# Reading an antibody interface on a bacterial PIN domain protein

The surface this antibody covers on its target, a bacterial PIN domain-containing protein, includes a stretch of strand, neighbouring loops with charged residues, and a helix near the C-terminus. The binder is an Fv, made of heavy and light variable domains.

Target sequence: MRVFLDANVIFAAAISPDGRCNALFELASAGYCALLTSPHALEETRRNITAKYPEALTRLERDLIPKLIIVGEAPVSRVNWAMEMGLPLKDAPILATAVENRADLLVTGDKKHFGSFYGQILEGVTVVDPAEAIALLLNQEKL

Starting binder: VH: QVQLVQSGAEVKKPGASVKVSCKAFGYTFTSHYIHWVRQAPGQGLEWVGWINPNSGSTNYAQKFQGRVTMTRDTSISTAYMELSRLRSDDTAVYYCARHDRLKKNFDIWGQGTMVTVSS VL: DIQMTQSPSSVSASVGDRVTIACRASESIRTKLNWYQQRPGKAPQLLIYAASNLQSGVPSRFSGSGSGTDFTLTINSLQPEDFATYYCQQSYREPLTFGGGTKLEIK

A model of the two together, with the target as the first chain:
């Protein structure tokens, strides 16, 4: 199970160890899934933590990043496809990279820009929020 | 045992509406989307749409927009599909099916509800 | 929308035969293809998901293969209970679409 994380999910996991977003990292450690993200999403997370919650930076770098698989960014053609689906330029690379890297789930808390995609299957990727991702992963068969 | 049990057969006149129920047993009703699929006599399968029982959100195939409404009652683990302004070519067996959103398949199907639309 | 084309529309075979059913997508769906069996008067039942994975409880005489646009369902050593209609279905993009079906009849 390949699960792509948006920057806001990684950010929330870093600042809230007891939260739903951190639970995704615990599920990955338990063998329920592989967590993917892009260099762009990771840099956005670093910038936001540095600016808003710098005390979480050690947790991000030491405890969370080692649990992530950093995948290659999508080509321009895939990003253009995502913009044609209705995503703004800043969010289109997230969906594009998830599709390009054959994710099963794209997890995002950004209901404003991704809200119309929740529940839909887009080029093999299901867009979900963190709560649904956890529920789906817990309901799958273990190894 | 996991199963979906649907309401009984319906006979309707053109212009009427029909509401088919689908009751879930043996699993947490809100853990899976419910899709509706129909099959005209002697024909193949046609996707109608889905409902998320947890939020109530829906997505319908374009062909059914404006005529179909999917709802649910979580207190009795039941999904509903209502089709309005019925035509004779709406005559079909209507299935509800549980959708596994990770594996992206229909793993449990209701027994089907025959809806006959005739003048 | 992704169109799914099955061939043949029907096939006659005997118990013990090997049967292959084809399904073609109008565009690449990678491996996001399911196969269902429908016995007369019954609801469809899942056989294979993600092109080649057998659903729990499905006999090993059923197998699926393919990726991209071309997919096959193979039934080795047909049994009497296998005479049914078979549908492929793509799970790559909504609206979800089915093939037209292949009716497998006793010879």
């Amino acid at each position: 199970m390949r699960v792509f994380l948006d920057a806001n999910v990684i950010f929330a996991a870093a600042i809230s160890p007891d939260g739903r977003c951190n639970a995704l990292f615990e599920l990955a450690s338990a063998g329920y899934c592989a967590l993917l993200t892009s260099p762009h999403a990771l840099e956005e997370t670093r910038r936001n933590i540095t600016a808003k919650y710098p005390e979480a930076l050690t947790r991000l770098e030491r405890d969370l990043i080692p649990k992530l698989i950093i995948v290659g960014e999508a080509p321009v053609s895939r990003v253009n496809w995502a913009m044609e689906m209705g995503l703004p330029l800043k969010d289109a690379p997230i969906l594009a990279t998830a599709v390009e890297n054959r994710a099963d789930l794209l997890v995002t808390g950004d209901k404003k820009h991704f809200g119309s995609f929740y529940g839909q299957i887009l080029e093999g990727v299901t867009v979900v929020d963190p709560a649904e991702a956890i529920a789906l992963l817990l309901n799958q068969e273990k190894l | 045992q996991v199963q979906l049990v649907q309401s009984g057969a319906e006979v309707k006149k053109p212009g009427a509406s029909v509401k088919v129920s689908c009751k879930a047993f043996g699993y947490t009703f809100t853990s899976h989307y419910i899709h509706w699929v129909r099959q005209a006599p002697g024909q193949g399968l046609e996707w109608v749409g889905w409902i998320n029982p947890n939020s109530g959100s829906t997505n319908y195939a374009q062909k059914f927009q404006g005529r179909v409404t999917m709802t649910r009652d979580t207190s009795i683990s039941t999904a509903y599909m209502e089709l309005s302004r019925l035509r004779s070519d709406d005559t079909a067996v209507y299935y509800c099916a549980r959708h596994d959103r990770l594996k992206k398949n229909f793993d449990i199907w209701g027994q089907g509800t025959m809806v006959t639309v005739s003048s | 929308d992704i169109q799914m084309t099955q061939s043949p529309s029907s096939v006659s075979a005997s118990v013990g035969d090997r049967v292959t059913i084809a399904c073609r997508a109008s565009e690449s769906i990678r491996t996001k293809l399911n196969w269902y069996q429908q016995r007369p008067g019954k609801a469809p039942q899942l056989l294979i998901y993600a092109a080649s994975n057998l659903q729990s409880g499905v006999p090993s005489r059923f197998s699926g293969s393919g990726s991209g646009t071309d997919f096959t369902l193979t039934i080795n050593s047909l049994q009497p209970e296998d005479f049914a209609t078979y549908y492929c279905q793509q799970s790559y993009r909504e609206p979800l679409t089915f093939g037209g079906g292949t009716k497998l009849e006793i010879k």

None of these binders has been made or assayed, so every structure and binding effect is computed. Numbering runs sequentially along each chain and follows no antibody scheme. Binder residues are labelled heavy or light, and all others belong to the target. Each mutant is built from and compared with the parent, meaning the best design so far.

## Around the target strand

Problem: Heavy R101, in CDR-H3, rests against target L136, while light E94, in CDR-L3, lies against Q120. Which way does affinity move with heavy R101→M + light E94→Y?

Solution: Sharply downward, by prediction. The mutant has no reliable modelled pose, so contacts cannot explain the loss, and neither substitution can be blamed alone.

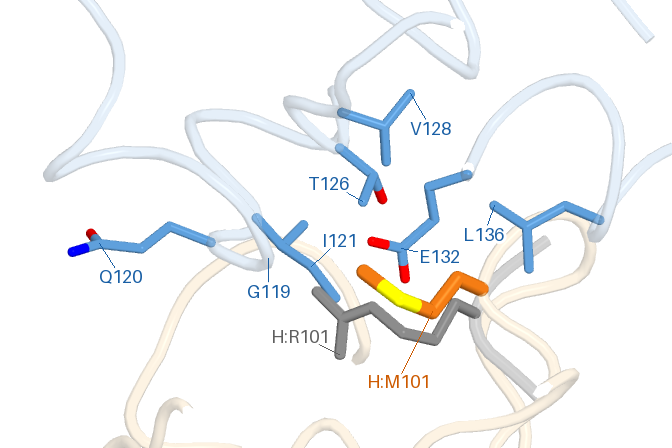
Heavy R101→M, with the old side chain gray, the new one orange, and target residues including G119, T126 and L136 blue. The close-ups each come from a single predicted structure, whose polar contacts are dashed; only those that persist from model to model count as bonds in the text.

Problem: Heavy Y33, in CDR-H1, sits against target G119. Does heavy Y33→R bring stronger binding than the parent's?

Solution: No, predicted binding weakens greatly, and the arginine cannot be placed with confidence. Glycine leaves the target backbone exposed, and a flat ring may cover it better than a flexible, charged chain does.

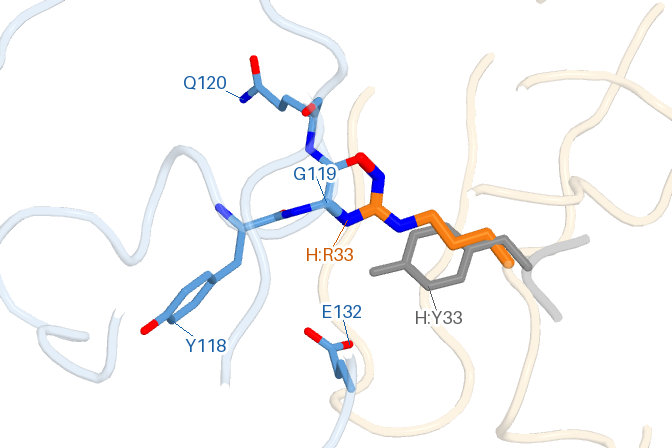
Heavy Y33→R beside target Y118, G119, Q120 and E132.

Problem: Heavy W50, in CDR-H2, covers target G119 and Q120. Does heavy W50→N make the binder stickier?

Solution: No, it is predicted to be less sticky. No dependable pose emerges, but a small amide plausibly cannot replace a broad aromatic face.

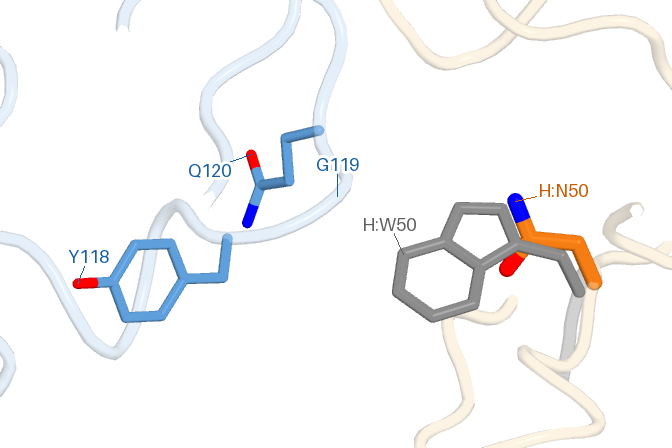
Heavy W50→N beside target Y118, G119 and Q120.

Problem: Light S91 just grazes target I121, and light E94 contacts Q120. Does light S91→W + light E94→Q hurt binding?

Solution: Yes, computed binding suffers badly, and the binder's placement is uncertain. Tryptophan may crowd the strand, or the glutamate may be missed; this pair cannot distinguish the two.

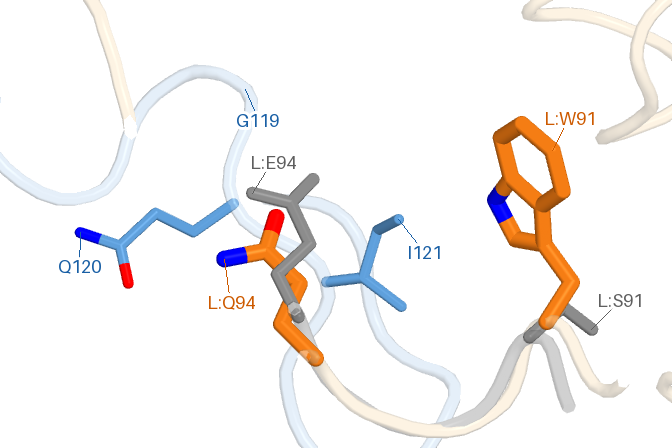
Light S91→W + light E94→Q near target G119, Q120 and I121.

## The heavy-chain rim

Problem: Heavy S31 only brushes target N139, and heavy S55 has no lasting contact with the target. Does heavy S31→T + heavy S55→K undermine what the parent does well?

Solution: No, it builds on it, with better predicted binding, and this mutant becomes the parent. Heavy T31 settles against N139, heavy K55 forms a salt bridge with D129, and heavy Y33 gains a hydrogen bond to E132. Both the added methyl group and the new charge pair could help, though their shares are unknown.

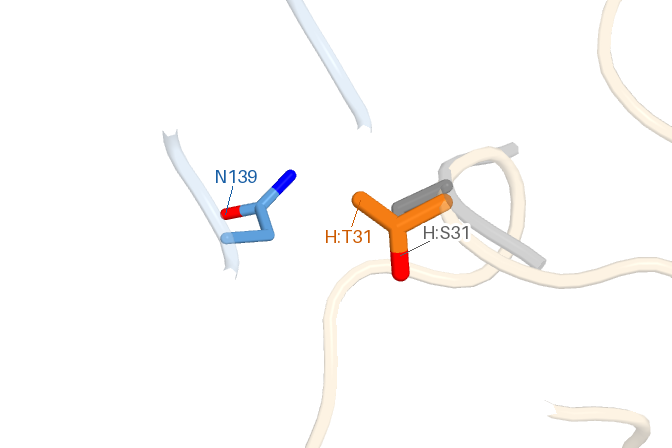
Heavy S31→T next to target N139.

## CDR-L3 and CDR-H3 along the strand

Problem: In this parent, light E94 touches target Q120 and hydrogen-bonds to the I121 backbone through both its own backbone and its side chain. Light L96 skims I121. How does light E94→R + light L96→F bind compared with the parent?

Solution: Far more weakly, the prediction says, and without a trustworthy pose. Reversing the charge could disrupt the side-chain bond to I121, and phenylalanine could be too bulky, but neither is tested alone.

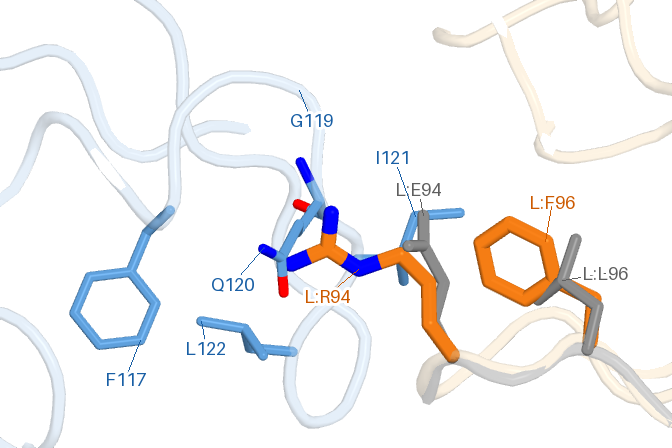
Light E94→R + light L96→F laid onto the earlier design's pose, near target F117, Q120, I121 and L122.

Problem: Heavy R101 now hydrogen-bonds to the backbone of target G119 and leans on G119 and L136. Which way does affinity move with heavy R101→I?

Solution: Predicted affinity stays about where it is, and the parent is kept. Isoleucine contacts T126 and L136 but gives up the G119 bond. Nonpolar contact may roughly repay the lost polar interaction.

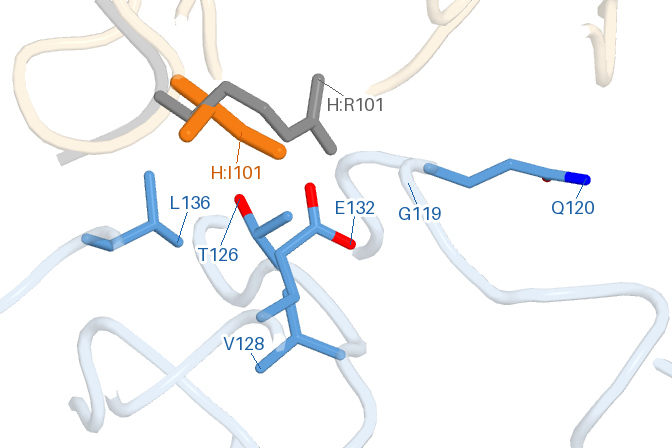
Heavy R101→I among target G119, T126, V128, E132 and L136.

## The light chain and the charged loops

Problem: Light R30, in CDR-L1, hydrogen-bonds to the backbone of target V99 and lies against R102, despite their like charges. Light R93 forms a salt bridge with E123. Does light R30→A + light R93→Y bring stronger binding?

Solution: No, modelled binding is much weaker. Alanine makes no stable contact, and tyrosine touches L122 and E123 without the salt bridge. Light E94 also loses its Q120 contact, while light E27 no longer sits near the like-charged E123. Losing the charge pair is a plausible cost, but so is shrinking light R30.

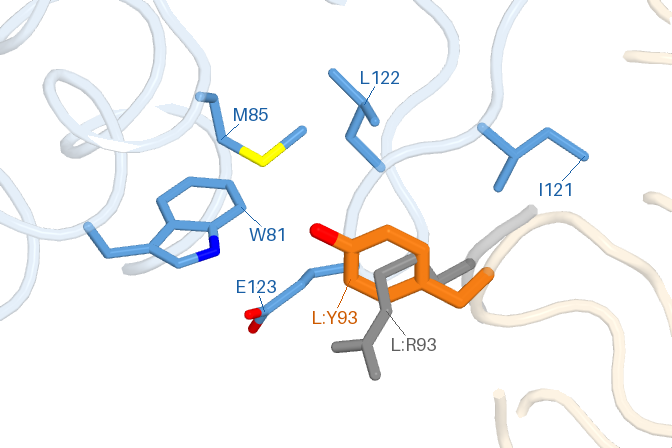
Light R93→Y near target W81, M85, I121, L122 and E123.

Problem: Light Y92 lies over target E123 and G124, pairs backbone to backbone with both, and makes a further hydrogen bond to E123. Does light Y92→K make the binder stickier?

Solution: No, it comes out less sticky in the prediction. Lysine keeps the backbone bonds and forms a salt bridge with E123, yet no longer packs against G124. The ring's fit over this loop seems worth more than the added charge pair.

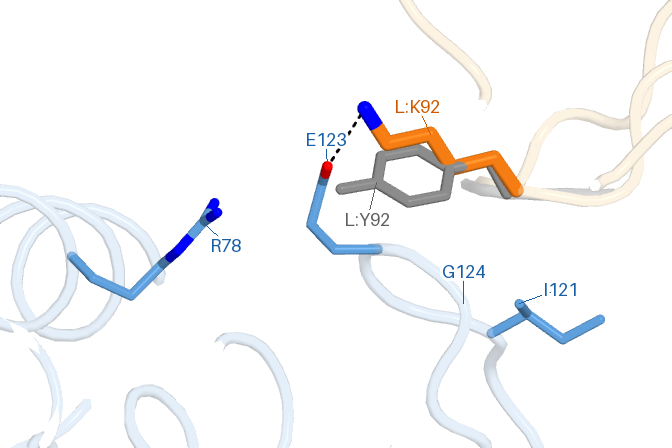
Light Y92→K with target R78, I121, E123 and G124.

## Aromatic contacts at either end of the strand

Problem: Heavy W50 still covers target G119 and Q120. Does heavy W50→Y hurt binding?

Solution: No, the predicted effect is essentially neutral, and tryptophan stays. Tyrosine makes only glancing contact with the same residues. Since asparagine fares worse here, an aromatic ring may be what matters, although the contacts alone do not show why.

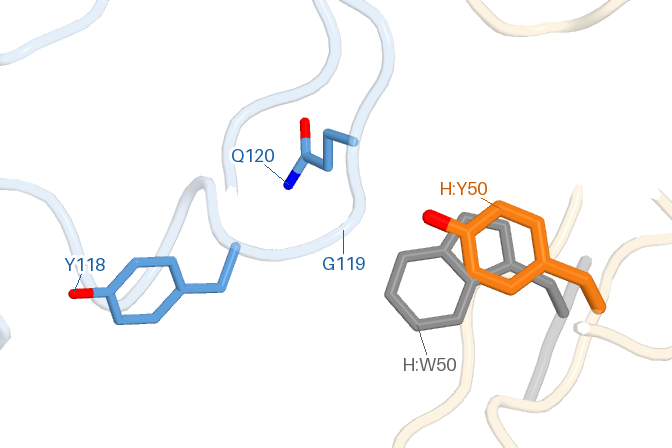
Heavy W50→Y beside target Y118, G119 and Q120.

Problem: Light S91 lightly meets target I121, and light Y92 holds E123 and G124. Does light S91→M + light Y92→D undermine what the parent does well?

Solution: Yes, it severely undermines predicted binding, leaving no credible pose. Aspartate removes the ring and might repel E123, while methionine might overfill the serine's space. Either or both could be responsible.

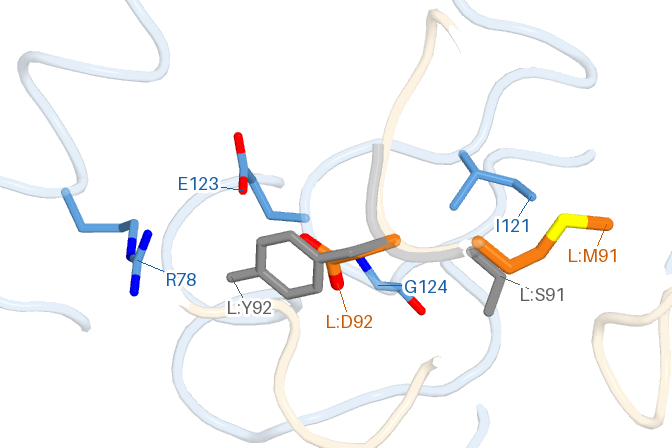
Light S91→M + light Y92→D laid onto the earlier design's pose, with target R78, I121, E123 and G124.

## The edges of the footprint

Problem: Light R30 reaches the backbone of target V99 and sits alongside R102. How does light R30→L bind compared with the parent?

Solution: It is expected to bind about equally well, so arginine remains. Leucine keeps the R102 contact without the charge repulsion, but the V99 bond disappears, as does the bond from heavy K104 to T126. These effects may cancel.

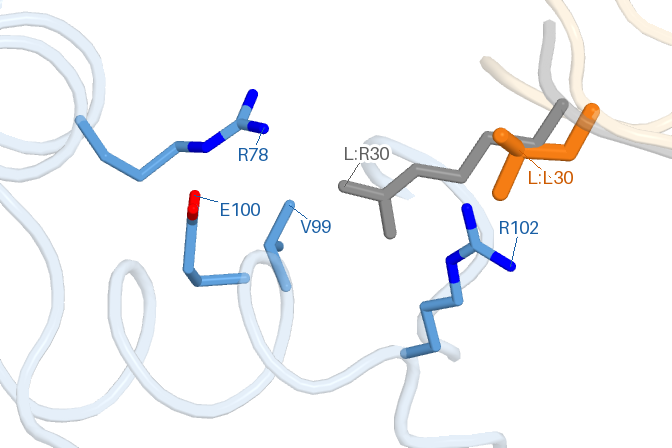
Light R30→L near target R78, V99, E100 and R102.

Problem: Heavy T31 rests on target N139, and light Y92 covers E123 and G124. Which way does affinity move with heavy T31→H + light Y92→K?

Solution: Downward, as computed. Histidine scarcely meets N139, and lysine again gains an E123 salt bridge while losing the packing against G124. Light Y92→K is unfavorable by itself, so the histidine's effect remains unclear.

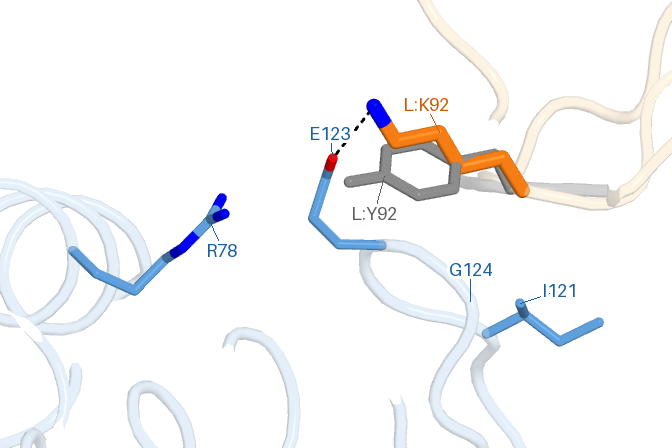
Light Y92→K alongside target R78, I121, E123 and G124.

## Between strand and helix

Problem: Heavy R101 spans from target G119, whose backbone it hydrogen-bonds, to L136 on the helix. Does heavy R101→Q bring stronger binding than the parent's?

Solution: Yes, much stronger binding is predicted, and the substitution is kept. Glutamine preserves the G119 bond and the L136 contact, and its backbone gains a hydrogen bond to T126. Isoleucine also removes the charge but only matches the parent, so neutrality alone seems insufficient. The advantage probably lies in a shorter side chain that can still hydrogen-bond.

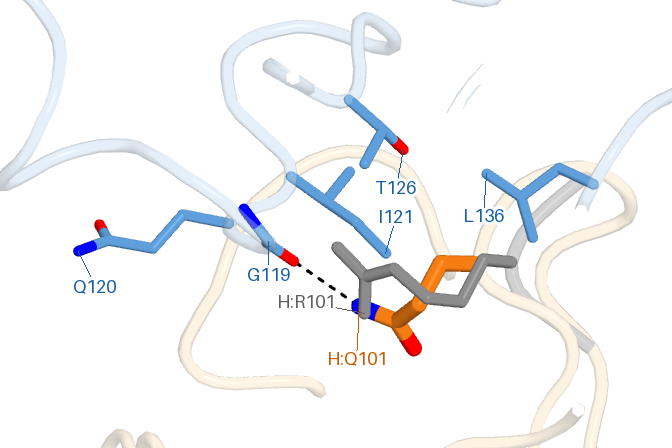
Heavy R101→Q among target G119, Q120, I121, T126 and L136.

## The whole interface

The best design overall carries heavy S31→T + heavy S55→K + heavy R101→Q. It is predicted to bind far better than the starting binder, and its interface is modelled with confidence.

Final binder: VH: QVQLVQSGAEVKKPGASVKVSCKAFGYTFTTHYIHWVRQAPGQGLEWVGWINPNKGSTNYAQKFQGRVTMTRDTSISTAYMELSRLRSDDTAVYYCARHDQLKKNFDIWGQGTMVTVSS VL: DIQMTQSPSSVSASVGDRVTIACRASESIRTKLNWYQQRPGKAPQLLIYAASNLQSGVPSRFSGSGSGTDFTLTINSLQPEDFATYYCQQSYREPLTFGGGTKLEIK

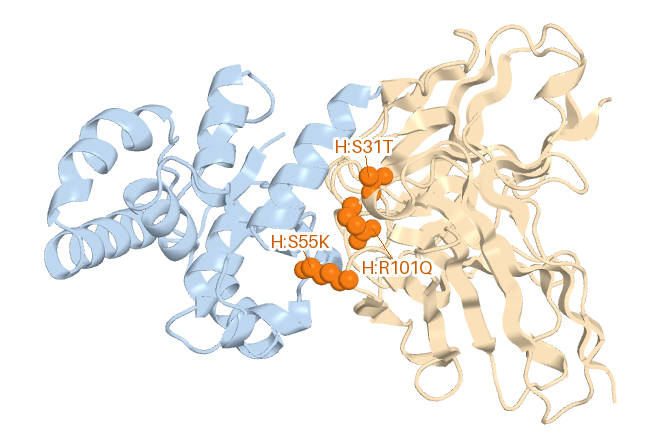
The final complex, with the target pale blue, the binder pale orange, and side chains that differ from the start as orange spheres.

Along the target strand, the predictions favor aromatic cover and hydrogen bonds to the backbone: tyrosine at heavy 33, tryptophan or tyrosine at heavy 50, and glutamine at heavy 101. Over E123 and G124, they favor tyrosine at light 92. At the rim, they favor heavy T31 and heavy K55 together, facing N139 and D129, while light 30 accepts either arginine or leucine.

Other positions rest on thinner evidence. Light R93 pairs with E123 and light E94 bonds to I121; every mutant altering either fares much worse, but always with a second substitution. The same caveat applies to enlarging light S91. Heavy L102 nestles among M1, L105, L136, L137 and Q140, heavy K104 bonds to D104, G124 and T126, and light K32 pairs with D104, though none of these binder residues is varied.

The predictions argue against exchanging the interface's aromatic rings for charged or small polar side chains, even where a salt bridge results, and more tentatively against adding bulk to CDR-L3.